# Editing a nanobody against a cyanobacterial acyl carrier protein

The target is an acyl carrier protein from Cyanobacteriota: MQLTESQIEATIIDILKDMTQDWDLDLNEKISPETQIVEDLSFASVDIIHLIVSIEEHYKQKLGFQELVMRNGRYIDDITVNEFVEFVSAKLNGIS

The starting binder is a nanobody (VHH): QVQLQESGGGLVQPGGSLRLSCAASGGDFARSIMSWVRQAPGEGREWVSSIFSVRSVTFYADSVKGRFTIARDNVKNTLYLLMDSLKSDDTAVYYCAKNDDFFKGGEFEHWGQGTQVTVSS

In silico complex, binder last:
Amino acid sequence: MQLTESQIEATIIDILKDMTQDWDLDLNEKISPETQIVEDLSFASVDIIHLIVSIEEHYKQKLGFQELVMRNGRYIDDITVNEFVEFVSAKLNGIS
Amino acid sequence: QVQLQESGGGLVQPGGSLRLSCAASGGDFARSIMSWVRQAPGEGREWVSSIFSVRSVTFYADSVKGRFTIARDNVKNTLYLLMDSLKSDDTAVYYCAKNDDFFKGGEFEHWGQGTQVTVSS
């Protein structure tokens, strides 16, 4: 399946909006590629995992997200929306 | 107050198997991230595996992937590590650890006292 990054971005942003719709966030602004998942959206680790599961359910396949959230045996501090989009695009379009 | 107690360690030959257990009390085990971390003699602590509350998603260190299986029993508030195909490099004290958030510095909030696993011919 060949999907554009714009299509993947729209999907990820829609999932994020659904996950945060009942959160008390000051989101008079849009979620964008520069949005930091932890810093700007106040995601905890369980929310990151929920996002991962939701993305994989949407595309109906495992995407190996451990590679994105862990580096050299350590969890990363934060991830941007664009980093999620690039990772998902690489995995869905056969670029490992 | 969260308390974690490991058990199931021991002496085993290379290629052998062990199952570690970690009994948890004093917290909300079912909603916690549970992890195994090990420390070999003279070395720092090495993360081994984590199991998350969401859909029981599991992560494994490359050094143990395919050989170790992490599992949780939320009824018994018990974390498990099934270790197969053990190698001498797996010799370490194994700790059960708990936290709610791993992004801010990767610090575990609560630790057990550890159980010794020794793999020796």
């Amino acid at each position: 399946m060949q999907l554009t990054e714009s299509q993947i971005e729209a999907t990820i942003i829609d999932i994020l909006k659904d996950m945060t719709q009942d959160w008390d966030l000051d989101l008079n602004e849009k979620i964008s590629p520069e949005t930091q998942i932890v810093e700007d959206l106040s995601f905890a680790s369980v929310d990151i995992i929920h996002l991962i599961v939701s993305i994989e359910e949407h595309y109906k396949q495992k995407l190996g997200f451990q590679e994105l959230v862990m580096r050299n045996g350590r969890y990363i501090d934060d991830i941007t929306v664009n980093e999620f989009v690039e990772f998902v695009s690489a995995k869905l379009n056969g670029i490992s | 107050q969260v308390q974690l107690q490991e058990s199931g360690g021991g002496l085993v030959q290379p290629g052998g198997s062990l199952r570690l257990s970690c009994a948890a009390s004093g917290g909300d085990f079912a909603r916690s991230i549970m992890s195994w971390v090990r420390q070999a003699p003279g070395e720092g602590r090495e993360w081994v595996s984590s199991i998350f509350s969401v859909r029981s998603v599991t992560f494994y260190a490359d050094s143990v992937k395919g050989r170790f299986t992490i599992a949780r029993d939320n009824v018994k508030n018990t974390l498990y590590l099934l270790m197969d195909s053990l190698k001498s490099d797996d010799t370490a004290v194994y700790y059960c650890a708990k936290n709610d958030d791993f992004f801010k510095g990767g610090e575990f909030e609560h630790w057990g006292q550890g159980t010794q696993v020794t793999v020796s011919s």

Residues are numbered sequentially along each chain, without an antibody numbering scheme. Nothing here is measured: every structure and outcome comes from a structure prediction model.

The site combines a helical stretch of the target, including S45, V46, I48, I49, H50 and V53, with a patch formed by Q66, V69, M70 and Y75. The nanobody's CDR2 lies across the helix and reaches that patch, alongside framework residues W47 and Y60. CDR3 gathers around target S45. Each design below is made from the current lead, which is initially the starting nanobody.

1. T58Y/F59L edits CDR2, where T58 grazes target Q66 and F59 rests against I49, Q66, V69, M70 and Y75. For this variant, binding to the target probably deteriorates sharply. The model cannot place it with confidence, so there are no new contacts to read. Leucine may be unable to cover the surface that the aromatic ring spans, though T58Y could contribute.

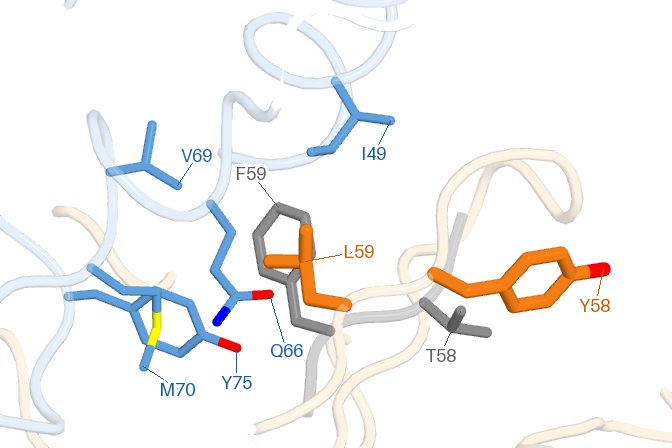
F59L and T58Y near target I49, Q66, V69, M70 and Y75, with old side chains in gray, new ones in orange and target residues in blue. Here and below, any dashes link polar atoms that lie close in one sampled model; some don't hold up in repeat predictions, and the text doesn't count them.

2. V54W/F103V enlarges a CDR2 residue touching target V46, I49 and H50, and shrinks a CDR3 residue touching V38, S45, I48, I76 and D77. The predicted consequence for complex formation is a loss. No reliable pose emerges. Tryptophan might crowd the helix, or valine might be too short to reach the phenylalanine's partners.

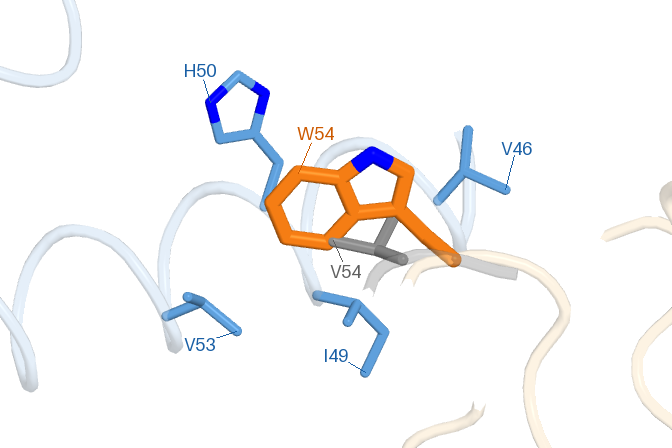
V54W beside target V46, I49, H50 and V53.

3. R55T/V57Y replaces R55, which leans on target V53 and forms a salt bridge with target E57, and the binder's V57, which touches I49. By the model's reckoning, this variant is a weaker binder than the current lead. Its placement is uncertain, leaving both the loss of arginine's reach and the added bulk of tyrosine as possible causes.

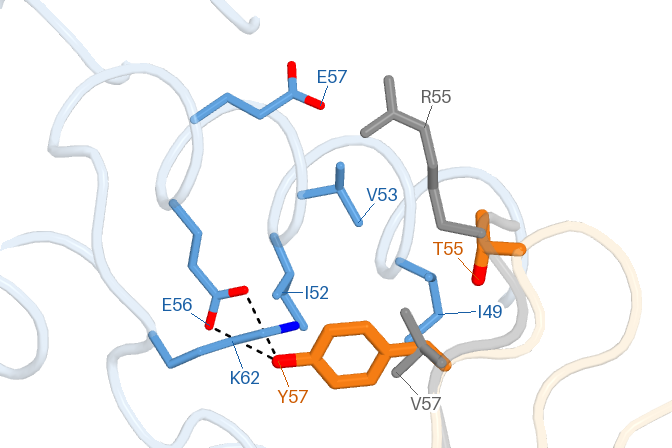
V57Y and R55T with target I49, V53, E57 and their neighbors.

4. F59S/F102L removes the ring at 59 from the patch around target M70, along with that of F102, which touches target Y75 and hydrogen bonds to S45 through its backbone. Binding probably deteriorates severely, and the model settles on no trustworthy arrangement. Serine offers almost no nonpolar surface and leucine has no flat face, so lost packing is a reasonable guess.

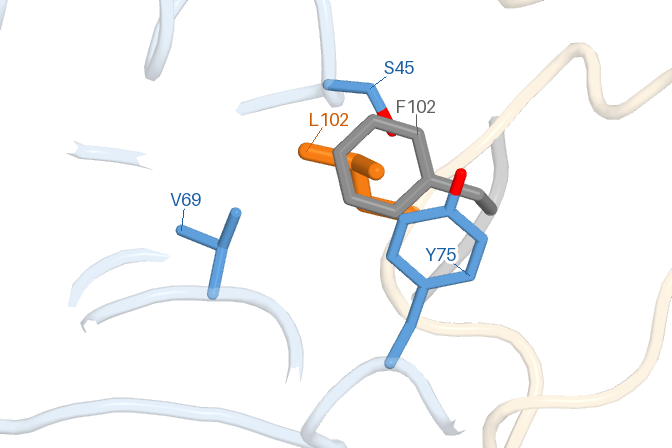
F102L near target S45, V69 and Y75.

5. D101Y/F102L/F103L rewrites the part of CDR3 that meets the target. D101 touches target A44 and hydrogen bonds to S45, while the phenylalanines cover neighbors including I48 and Y75. The computed effect on complex formation is a large loss. With no dependable structure, we can only infer that changing the polar anchor and its hydrophobic surroundings together disrupts the fit.

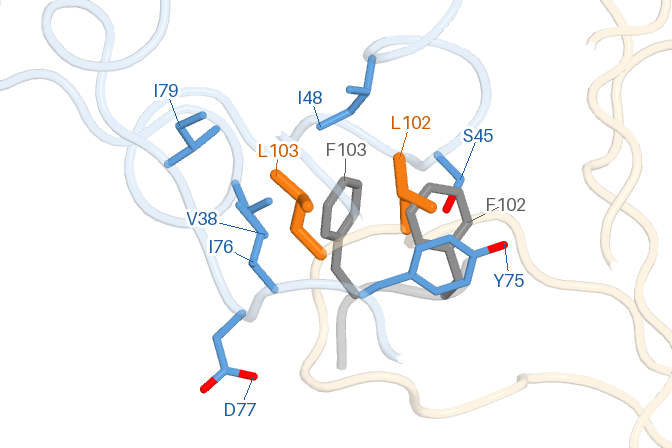
F103L and F102L among target V38, S45, I48, Y75, I76 and D77.

6. S53N/D100W edits peripheral residues: S53 brushes target V46, and D100 brushes S45. The model rates this variant about as good a binder as the current lead, which stays in place. N53 still only grazes V46, W100 finds no lasting contact, and the binder's F52 loses its packing against target Y75. A large hydrophobic side chain seems to add little when it has nothing to rest on.

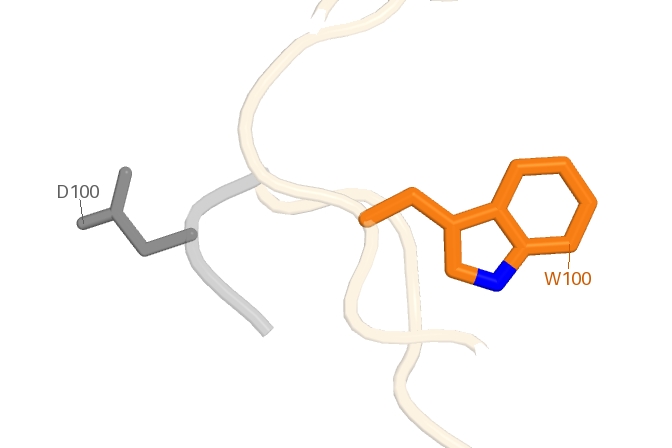
D100W, with the old binder laid onto the new pose and no target residue close enough to draw.

7. F59H/D100L/F103M changes the broadly packed F59, the marginal D100 beside target S45, and F103 at the surface around target V38 and I48. Binding probably falls off steeply. The predicted complex is too uncertain to inspect. Histidine keeps a ring at 59, but a smaller, more polar one that may suit target V69 and M70 poorly; the other edits could also matter.

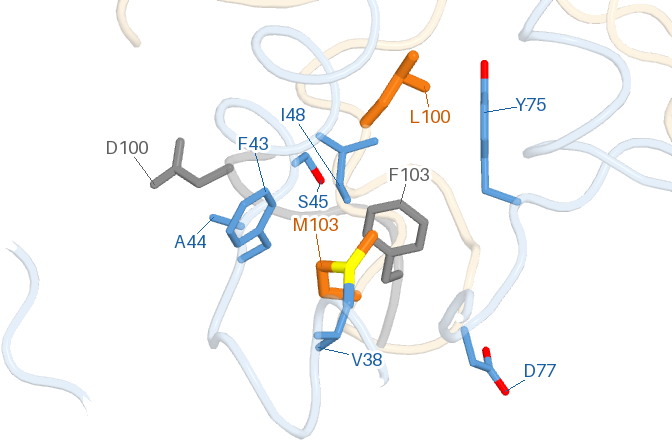
F103M and D100L near target V38, A44, S45, I48 and D77.

8. R55Y/F103L/G106E replaces the arginine that meets target V53 and E57, the phenylalanine beside V38 and I48, and a CDR3 glycine with no stable contact. The predicted result for complex formation is a gain, and this design becomes the current lead. Y55 lies against target I49, H50 and V53 and hydrogen bonds to H50. L103 keeps V38, S45 and I48, adds A44 and gives up I76 and D77, while E106 has no steady partner. Elsewhere, the binder's V54 lets go of I49 and H50, and F102 loses its backbone bond to S45. Tyrosine's combination of packing and hydrogen bonding may outweigh the lost salt bridge, but no edit is tested alone.

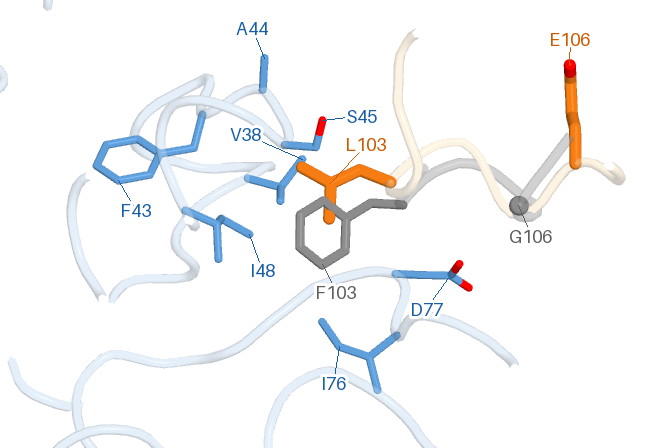
F103L and G106E with target V38, A44, S45, I48, I76 and D77.

9. S50V/F52Y/V54T edits CDR2. In the current lead, S50 has no persistent contact, F52 touches target I49 and Y75, and V54 touches V46. By the model's reckoning, the variant is a weaker binder. V50 picks up Y75, Y52 keeps only I49, and T54 merely skims V46 and I49. Target I49 also gains the binder's F59 and loses Y55. The added hydroxyls may be poorly accommodated against this nonpolar surface.

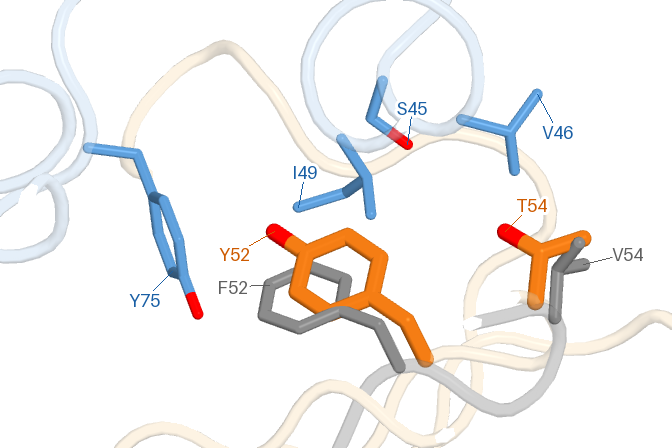
F52Y and V54T beside target S45, V46, I49 and Y75.

10. S50F/F59K puts a ring in place of the unengaged S50 and a charge in place of F59, which now covers target Q66, V69, M70 and Y75. Binding probably deteriorates greatly, and no convincing pose is found. Burying lysine against that largely hydrophobic patch would be costly, and phenylalanine at 50 may not have room.

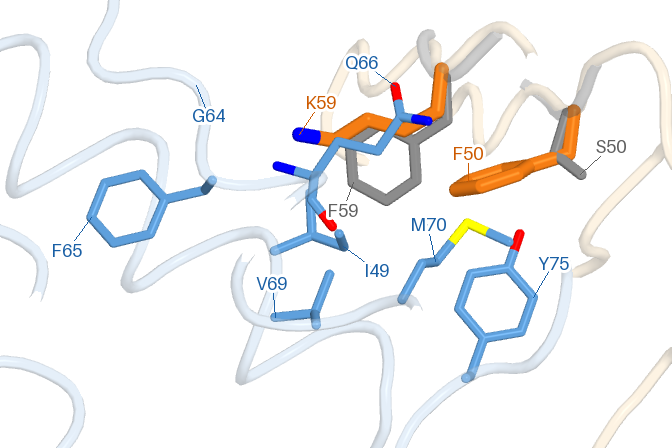
F59K and S50F, with the variant laid onto the earlier design's pose, near target I49, Q66, V69, M70 and Y75.

11. A30S/N99Q/D100E makes conservative changes in CDR1 and CDR3. A30 and N99 have no regular target partner, and D100 only grazes S45. The computed consequence for complex formation is a gain, so these edits join the current lead. The new residues are just as detached as the old ones, but the binder's D101 now packs against S45, while Y55 slips off I49. A subtle adjustment of CDR3 is possible, though the contacts do not clearly explain the improvement.

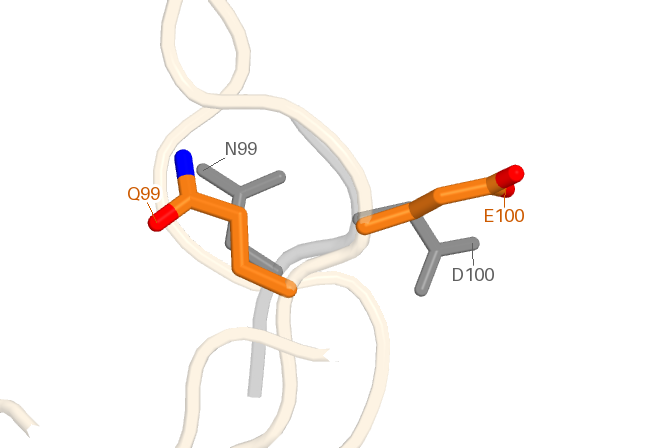
D100E and N99Q, with no target residue near enough to be shown.

12. F52S/Y55L/F102W changes a set of aromatics: F52 on target I49 and Y75, Y55 on H50 and V53, and F102 on S45, I48 and Y75. The model judges this a far weaker binder than the current lead and cannot position it reliably. Stripping rings from CDR2 probably sacrifices packing, while tryptophan may be too large for the space at 102.

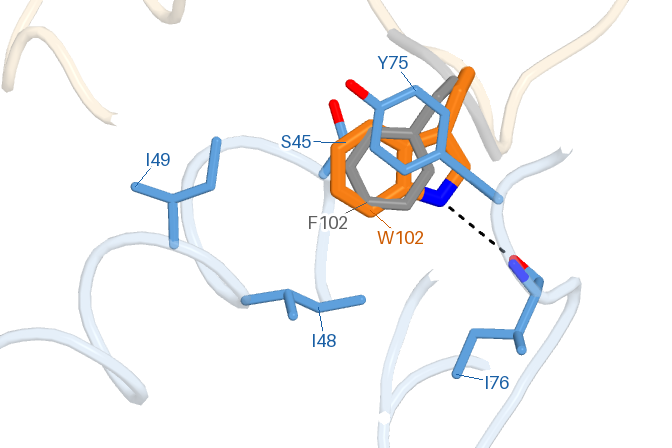
F102W among target S45, I48, I49, Y75 and I76.

13. T58S/D101H trims a residue that skims target Q66 and replaces the aspartate that packs against target S45 and hydrogen bonds to its backbone and side chain. Binding probably suffers badly. S58 skims Q66 as before and Y55 regains I49, but H101 makes only glancing contact with S45. The lost hydrogen bonds are the likeliest cause, since a compact carboxylate is well suited to accepting them from a serine hydroxyl and a backbone amide.

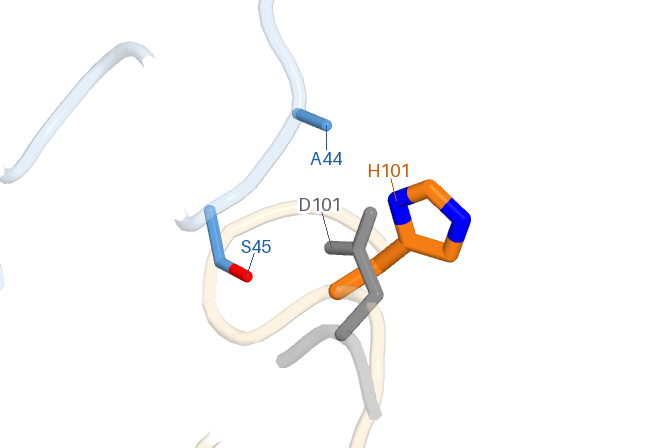
D101H beside target A44 and S45.

14. V57L/D101T lengthens the valine resting on target I49 and swaps the aspartate at target S45 for a neutral polar residue. The predicted effect on complex formation is a heavy loss. L57 reaches target I52 as well as I49, the binder's Y55 and F102 also gain I49, and S50 hydrogen bonds to target Y75. However, T101 hardly meets S45, and L103 loses it. Extra contacts elsewhere apparently cannot make up for the loosened hold on that serine.

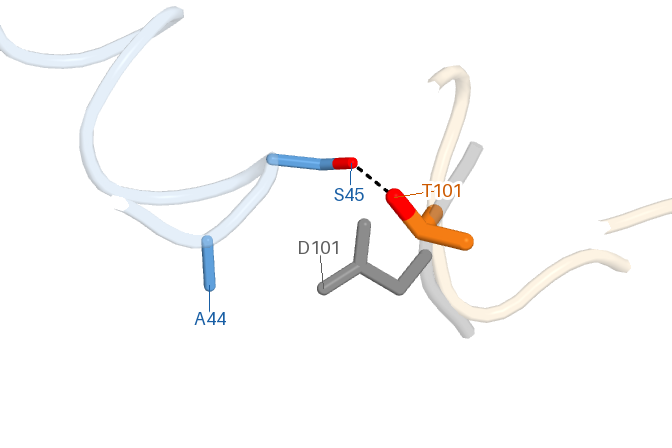
D101T next to target A44 and S45.

15. Y55G/L103F/E106G removes the side chain lying on target H50 and V53. It also restores the starting residues in place of L103, which touches V38, A44, S45 and I48, and the unengaged E106. By the model's reckoning, this is a much weaker binder than the current lead, with no well-defined pose. Glycine may both uncover the helix and loosen CDR2, though its effect cannot be separated from the reversions.

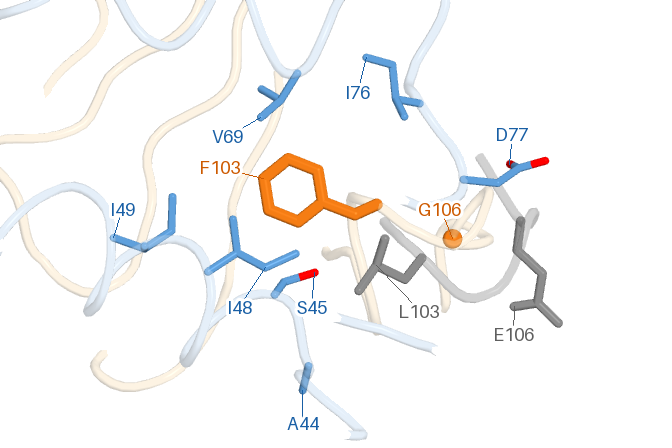
L103F and E106G near target A44, S45, I48, I76 and D77.

16. Y55A/E100R/D101E takes the ring off target H50 and V53, reverses a charge that grazes S45, and lengthens the aspartate bonded to S45. Binding probably deteriorates markedly. E101 keeps the hydrogen bonds and touches A44, but A55 and R100 make no lasting contact. The binder's V54 gains target I49 and V53, and S56 forms a backbone hydrogen bond to target K62. Bonding to S45 thus seems insufficient by itself: the missing tyrosine, the reversed charge or the longer acid could each be responsible.

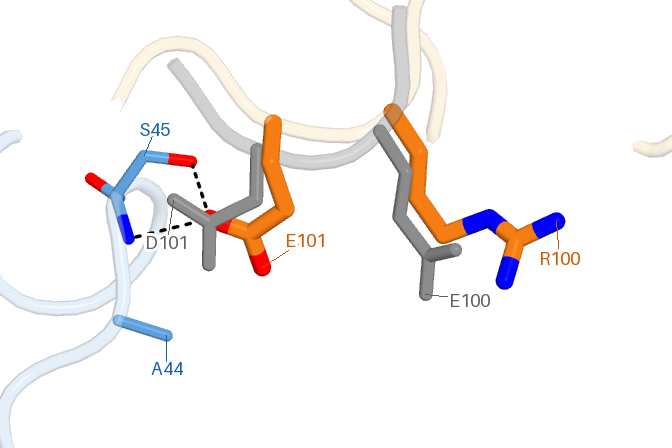
D101E and E100R with target A44 and S45.

17. V54K/S56G edits either side of Y55, where V54 rests on target V46 and S56 has no stable partner. The predicted consequence for complex formation is a gain, making this the current lead. K54 only brushes V46 and G56 stays unengaged, but Y55 recovers target I49 and F102 regains its backbone hydrogen bond to S45. The benefit looks indirect. Glycine may let the loop seat Y55 more comfortably, while lysine may suit an exposed position.

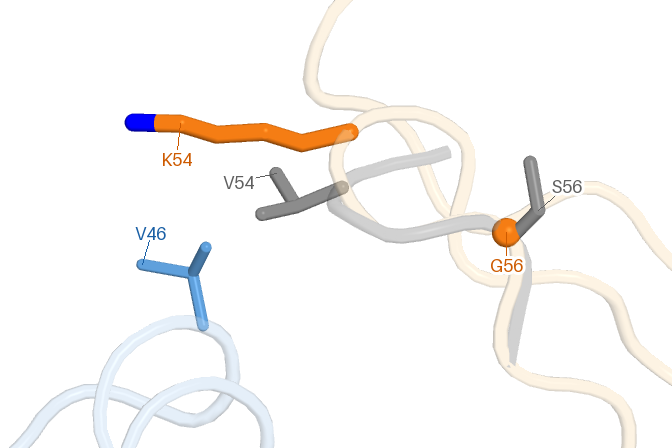
V54K and S56G beside target V46.

The best design overall is design 17: QVQLQESGGGLVQPGGSLRLSCAASGGDFSRSIMSWVRQAPGEGREWVSSIFSKYGVTFYADSVKGRFTIARDNVKNTLYLLMDSLKSDDTAVYYCAKQEDFLKGEEFEHWGQGTQVTVSS

It carries R55Y/F103L/G106E, A30S/N99Q/D100E and V54K/S56G. It is predicted to bind far better than the starting nanobody, and its interface is modelled with confidence.

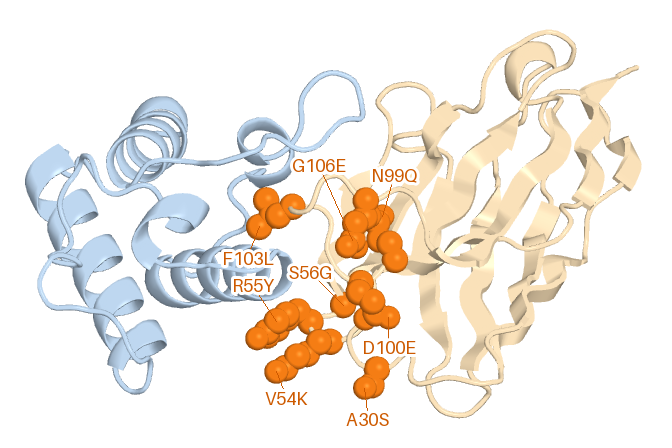
The whole final complex, with the target in pale blue, the binder in pale orange and side chains that differ from the start as orange spheres.

Against this target, the predictions favor aromatic packing around the helix and Y75, combined with a precise polar anchor at S45. The binder's F59 covers target Q66, V69, M70 and Y75, supported by W47 on M70 and a backbone hydrogen bond from Y60 to Q66. F52 bridges target I49 and Y75, and V57 adds a small hydrophobic contact with I49. At 55, the favored residue is tyrosine, which lies along V46, I49, H50 and V53 and hydrogen bonds to H50.

In CDR3, the predictions favor aspartate at 101 to bond with target S45, phenylalanine at 102 against I48 and Y75, and a medium-sized hydrophobic residue such as leucine at 103 against V38 and I48. Loop positions with little direct contact are also worth varying, since they may help seat the residues that carry the interface.

The edits to avoid are replacements of F59, D101 or F102, and smaller side chains in place of Y55. Every design containing one shows a large predicted loss. Because edits always arrive in groups, those repeated patterns are firmer guidance than the verdict on any single substitution.